User: The target is an MmcQ/YjbR family DNA-binding protein from Bifidobacterium magnum, and the binder is a nanobody.

Target: MQPHFDTVSNMTTHTATRNGIIEYIGEHYSVDPEYLWKKYPDYAVFRHADNRKWFAIVMTVTAQQLHIAPDSIAGESVDIIDVKCDPDVNAALQGQPGFLPGYHMNHKNWITIMLDGRVPDEQIFELIDTSYDLTRR

Starting nanobody: EVQLVESGGGVVQPGGSLRLSCAASGSIFGNRVMAWYRQAPGKQRELVALILNEYLTVSADSVKGRFTISRVNAKDTVYLQMNSLRPEDTALYYCYMKVFVDGDTYEYWGQGTLVTVSS

The two are predicted to dock like this:
């Protein structure tokens, strides 16, 4: 037992996690998350300050809610982000690992990205940036 | 106005290679997506490959592993490297660009460049 050792985690090597995304959006766009529902206290909504449009929503859901696990073993939590996405890019990404139809959003204009590390961090941040630009009016 | 100019099409034997290029002319301001589409006789136009940036590219399943889309950084020139060509890749290949500016989208199509794969 090594009680005096540094407790630095060596588990994760990716930064596009819930907290990483909150930090990224705060640093790049000066937008803090808003929590709009008492029933869903972890749904973090990011919206433009001027026009109040949503450009990202971070949620914790179950694999069953996403229809990616058998009902008999559903219940495992997974973090996701919804972003607005160009319909052509969205259609091209469907079927690739970690990309799903927009959860509780219009499936043509919104895409769901799993935040479990299967989608590279750079792709997630670029899609957030694109969503921010698409919603700037 | 923005124009897209394709080049690099031609006739090639099966198993051969071609590199298509597309240059955008004019002043372009905003984020953009660039892509290659193709249309074979009697078929619908289909996406071949799409690039948002160096980290986000997509290829159709039918060309995955054989075709690579790329873009020269700081320029609006996109390439499609086509390897291991098959007769079913014969089509008119179109360059496509979509630009996002302050919530608006603008679409641009090239005139197409013909690729024929025949023995």

What is the site like?

Advisor: It is mostly helical, with hydrophobic target residues V89, A92, L93, L127 and L134 alongside acidic D86, D88, E122 and E126. All three nanobody CDR loops contribute to the starting interface. Numbering runs sequentially along each chain, without an antibody scheme. Every structure and every verdict on binding here comes from computation, not measurement.

User: Each candidate is compared with its parent, the best design so far. How does L56S do?

Advisor: It ranks lower, so the parent stays. In CDR2, L56 rests against the target's Q123 and L127, and with serine the complex cannot be placed reliably. A small polar side chain probably gives up useful hydrophobic contact.

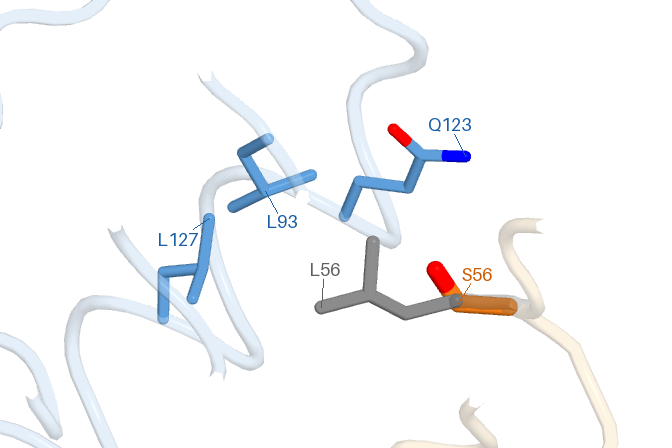
L56S overlaid on the parent's pose, with the old side chain gray, the new one orange, and target residues L93, Q123 and L127 blue. Throughout, dashed lines are the polar contacts of just the one model drawn; the text counts only contacts that most of the models share.

User: What about L52N?

Advisor: This candidate ranks far higher and becomes the parent. The CDR2 leucine lies against target E126, while asparagine only grazes V89, E126, L127 and T130. Nearby, the backbones of binder E54 and Y55 gain hydrogen bonds to E126, although binder N53 loses its bond to E126 and binder Y96 its bond to target D88. A polar residue may let the loop settle around the E126 carboxylate.

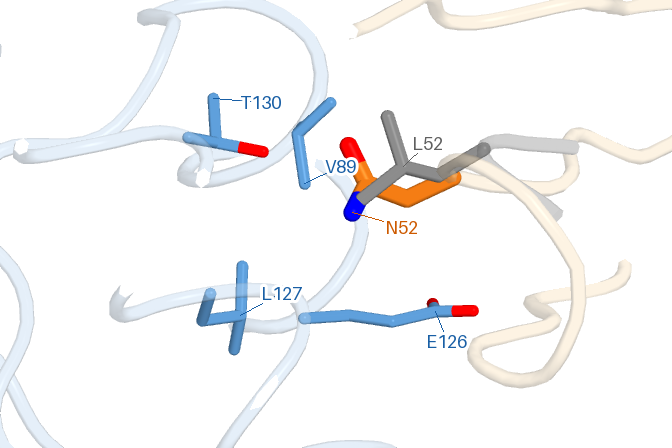
L52N beside target residues V89, E126, L127 and T130.

User: And L56W+V58F?

Advisor: The pair ranks far lower and is dropped. In the parent's CDR2, L56 nestles against target L93, Q123 and L127, and V58 against A92 and L93. No dependable pose emerges with the aromatic rings. They may overcrowd this patch, but neither edit can be blamed alone.

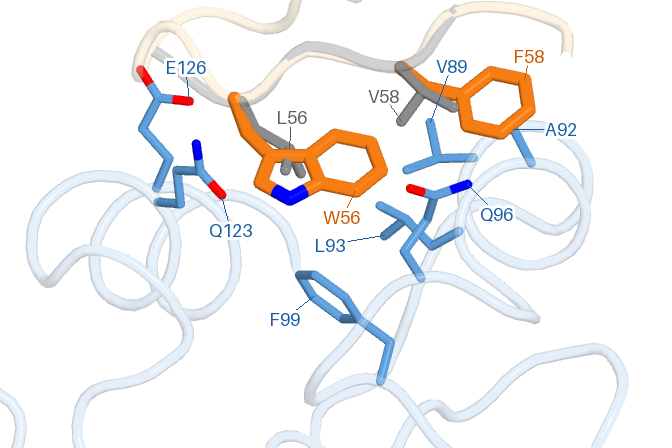
L56W+V58F on the parent's pose, near target residues including A92, L93 and Q123.

User: What does N53L do?

Advisor: The ranking is about level, and the parent stays. Both side chains at this CDR2 position lean on target E126. The candidate adds hydrogen bonds to E126 from the binder's L53 backbone and N52, with no evident benefit.

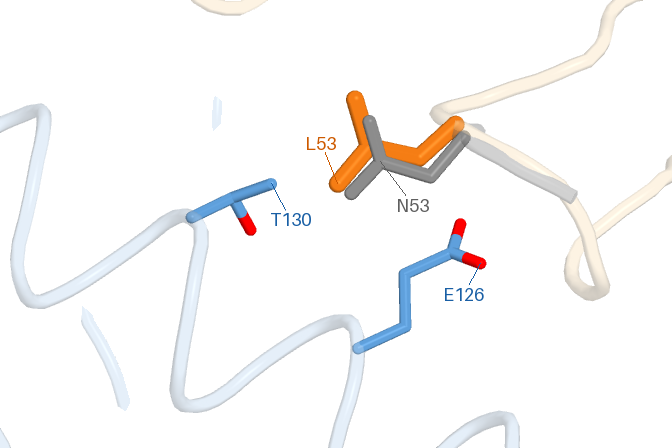
N53L with target residues E126 and T130.

User: How does N31L+F100H fare?

Advisor: It ranks higher, and both edits carry forward. In CDR1, N31 hydrogen-bonds to target D133 and the D129 backbone, whereas leucine lies against T130 and L134. In CDR3, F100 contacts target D86, T130 and L134, while histidine keeps L134 and hydrogen-bonds to D86.

Hydrophobic contact on the helix and a polar partner for the aspartate may outweigh the losses, which include binder D102's salt bridge to target R136. This candidate does not separate the two contributions.

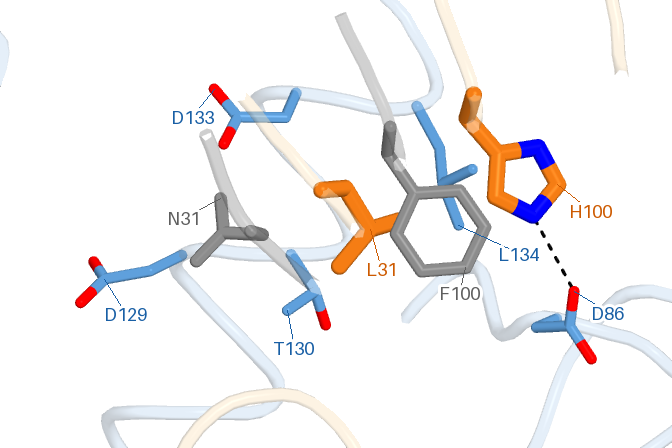
N31L+F100H among target residues D86, D129, T130, D133 and L134.

User: What happens with Y55G+H100Y?

Advisor: It ranks far lower and is discarded. The parent's Y55, in CDR2, sits against target E122 and bonds through its backbone to E126, while its H100 bonds to target D86. The candidate has no trustworthy pose. Glycine removes a ring and may loosen the loop, and tyrosine may be too large for histidine's place.

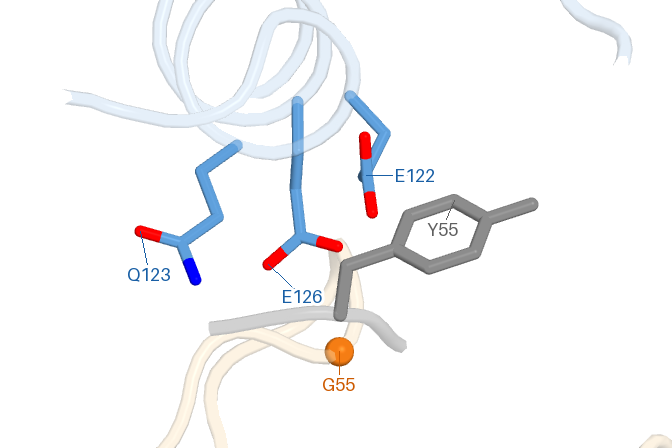
Y55G from this pair, on the parent's pose near target E122, Q123 and E126.

User: And N53F+K98H?

Advisor: Far lower is where this one ranks, leaving the parent in place. Binder N53 contacts target E126, and K98 in CDR3 forms salt bridges with target D86 and D88. The candidate's placement is uncertain. Histidine is shorter than lysine and mostly neutral, so losing those bridges is a plausible cause, though N53F may contribute.

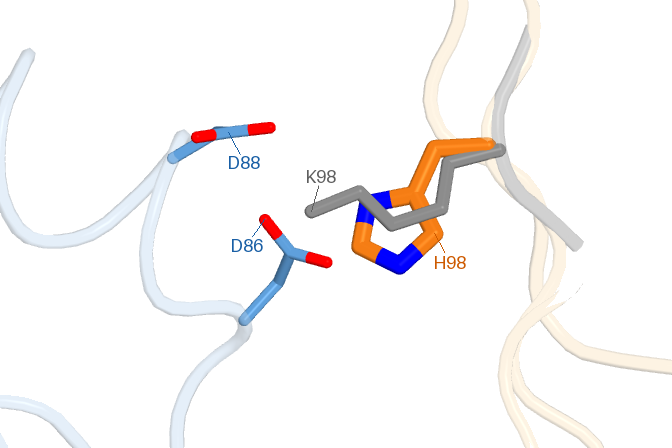
K98H from this pair, on the parent's pose beside target D86 and D88.

User: What about Y55G+K98Y?

Advisor: This pair ranks far lower and is not kept. It removes both the ring that meets target E122 and the positive charge that pairs with D86 and D88, and no reliable pose results. Either loss could be responsible.

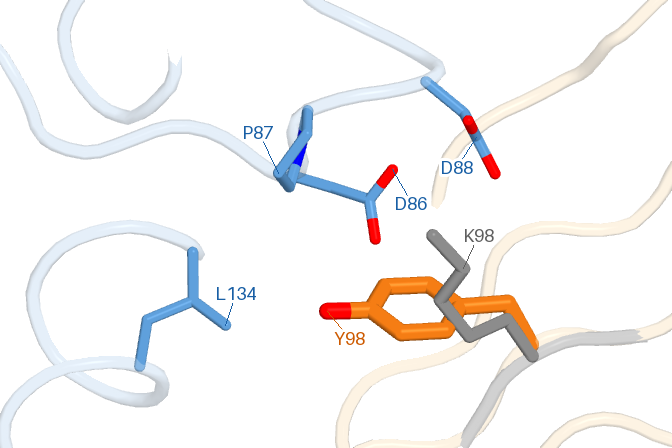
K98Y from this pair, on the parent's pose with target D86, P87, D88 and L134.

User: How does Y55Q do alone?

Advisor: It ranks far lower, so tyrosine stays. The nanobody adopts a different pose, in which glutamine finds no consistent target contact. Glutamine could in principle make the same backbone bond to target E126, which suggests that the tyrosine side chain against E122 helps hold the loop in position.

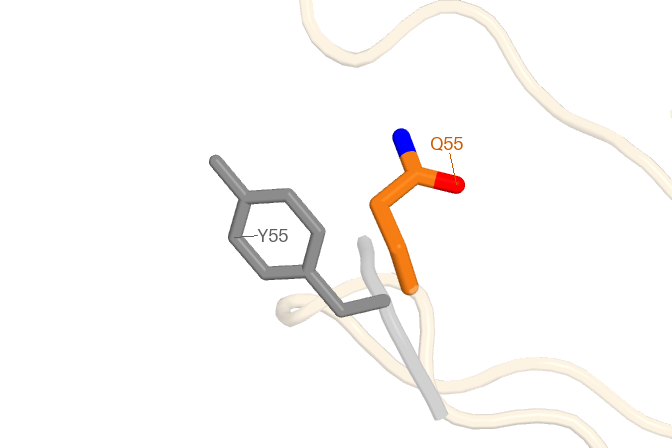
Y55Q with the parent overlaid on the new pose, and no target residue close enough to draw.

User: What if N52L restores the original leucine?

Advisor: The reversal ranks lower, and asparagine is retained. In this parent, N52 contacts target V89 and hydrogen-bonds to E126, while leucine merely brushes T130. The backbone bonds from binder E54, Y55 and L56 to E126 disappear as older bonds return, including binder N53's to E126. This supports the idea that asparagine organizes the loop around that glutamate.

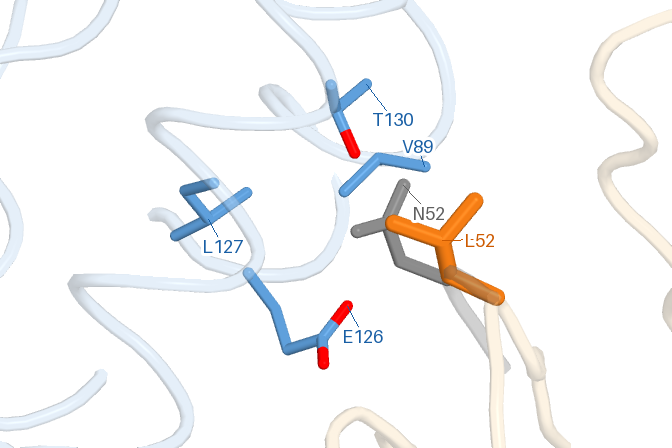
N52L near target residues V89, E126, L127 and T130.

User: And Y96M?

Advisor: It ranks about the same and is not adopted. Tyrosine and methionine both only skim target D88 from this CDR3 position, which may explain the tolerance. Elsewhere, binder K64 gains a hydrogen bond to target Q96, and binder N52 loses its own to E126.

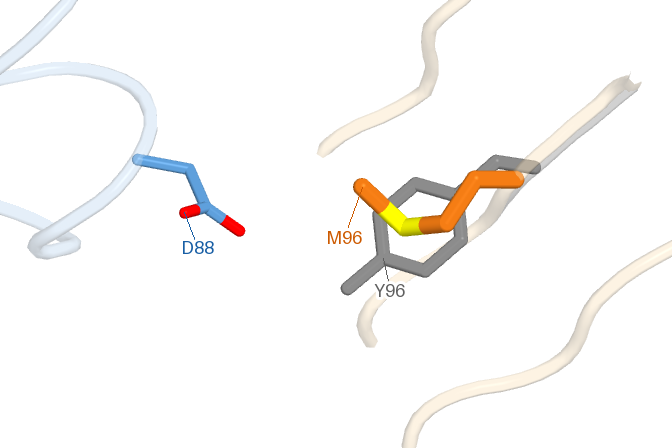
Y96M beside target residue D88.

User: What does L31G do?

Advisor: Glycine ranks lower, so leucine remains. The CDR1 contact with target T130 and L134 gives way to a faint touch on D133. New contacts elsewhere, such as a hydrogen bond from binder N53 to T130, do not make up the difference. Leucine's coverage of the helix appears useful in itself.

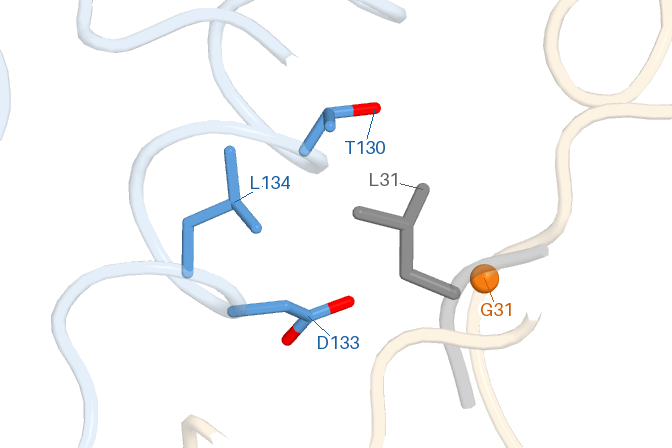
L31G with target residues T130, D133 and L134.

User: How about Y55W?

Advisor: The candidate ranks far lower and is set aside. Where tyrosine fits against target E122, tryptophan yields no convincing pose. An aromatic ring alone is apparently insufficient, and tyrosine's size, shape or hydroxyl may matter.

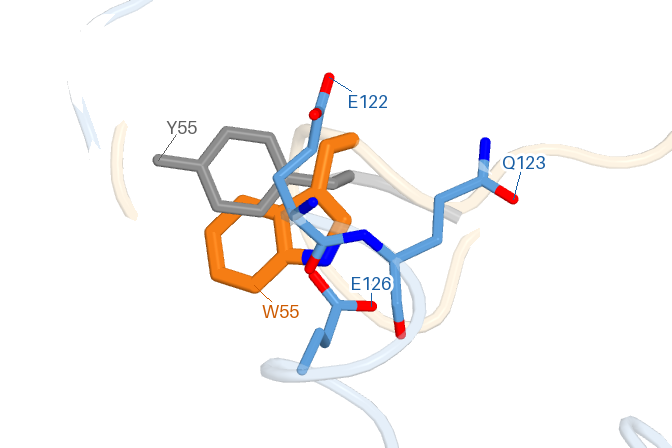
Y55W on the parent's pose, near target E122, Q123 and E126.

User: What comes of N52H+D102Y?

Advisor: Together they rank far lower, and neither is kept. Histidine hydrogen-bonds to target T130 in place of asparagine's contacts with V89 and E126. In CDR3, tyrosine rests on target R137, which D102 scarcely reaches. The binder's backbone bonds from positions 54 to 56 to E126 vanish, as with N52L, making N52H the likelier cause, although it is not isolated.

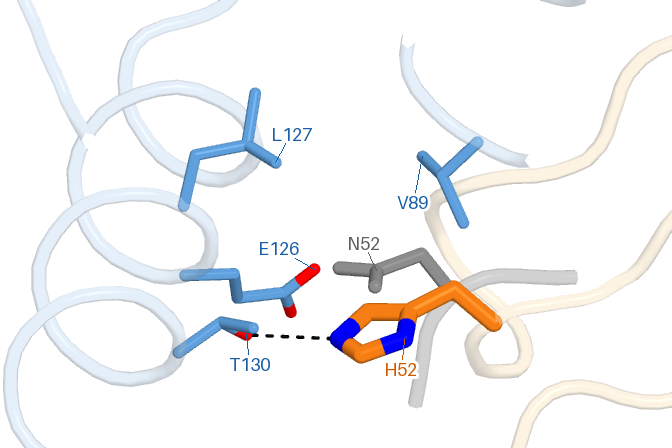
N52H from this pair, with target V89, E126, L127 and T130.

User: And L56T?

Advisor: Threonine ranks far lower, so the parent stands. Leucine's contacts with target L93, Q123 and L127 and its backbone bond to E126 are gone, and the pose changes, leaving threonine without a stable partner. As with serine, a short polar side chain seems unable to fill this hydrophobic spot.

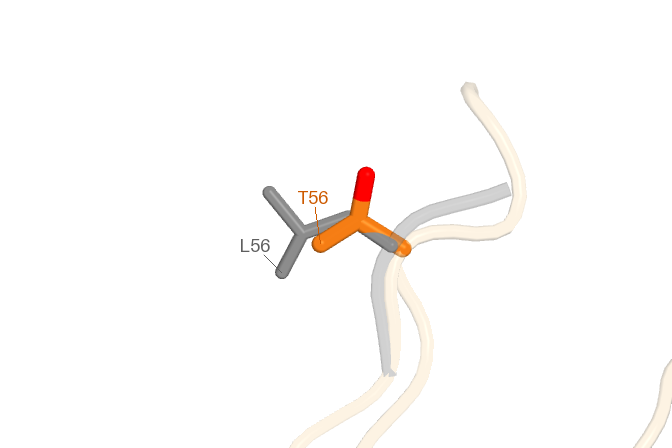
L56T with the parent overlaid on the new pose, where no target residue is near enough to show.

User: What about D102Q?

Advisor: The ranking hardly moves, and aspartate stays. Either residue makes only glancing contact with target R137, so the negative charge at this CDR3 position appears to matter little in this parent.

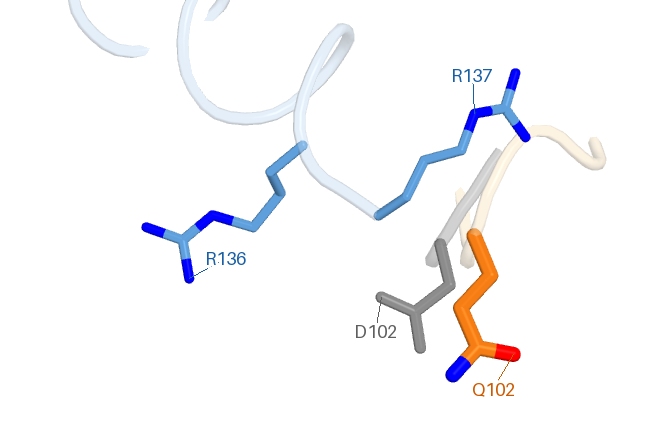
D102Q near target residues R136 and R137.

User: How does L50I fare?

Advisor: It ranks higher and becomes the parent. At this CDR2 position, both leucine and isoleucine sit against target D88 and V89, so the contacts do not explain the gain. Branching closer to the backbone might give a better fit.

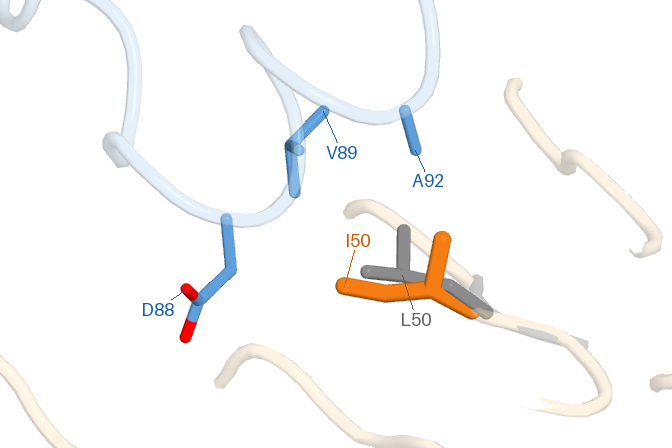
L50I beside target residues D88, V89 and A92.

User: Which design is best overall?

Advisor: The one carrying N31L+L50I+L52N+F100H. It ranks far higher than the start, and its interface is predicted with confidence.

Final nanobody: EVQLVESGGGVVQPGGSLRLSCAASGSIFGLRVMAWYRQAPGKQRELVAIINNEYLTVSADSVKGRFTISRVNAKDTVYLQMNSLRPEDTALYYCYMKVHVDGDTYEYWGQGTLVTVSS

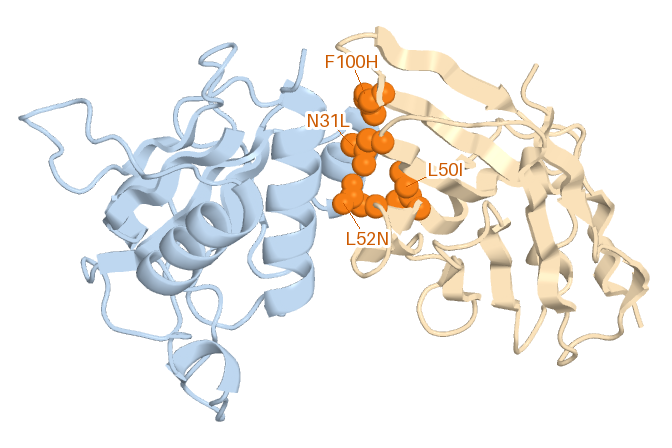
The final complex, with the target pale blue, the binder pale orange, and side chains that differ from the start as orange spheres.

User: What does this target want from a binder?

Advisor: The predictions favor a CDR2 loop whose backbone at positions 54 to 56 hydrogen-bonds to target E126, supported by asparagine at 52 and tyrosine at 55. Around it they favor medium-sized aliphatic side chains: binder L56 and V58 on the patch around target L93, binder I50 against target V89, and binder L31 against target T130 and L134. The target's acidic D86 and D88 are met by a positive lysine at binder 98 and a hydrogen-bonding histidine at 100, though both positions are edited only in pairs.

They disfavor small residues at binder 31 or 56, leucine at 52, and glutamine or tryptophan at 55. Paired edits also caution against bulky rings at 56 and 58, histidine at 52, and replacing K98. Binder positions 53, 96 and 102 each tolerate the single edit tried, with no clear gain in predicted binding.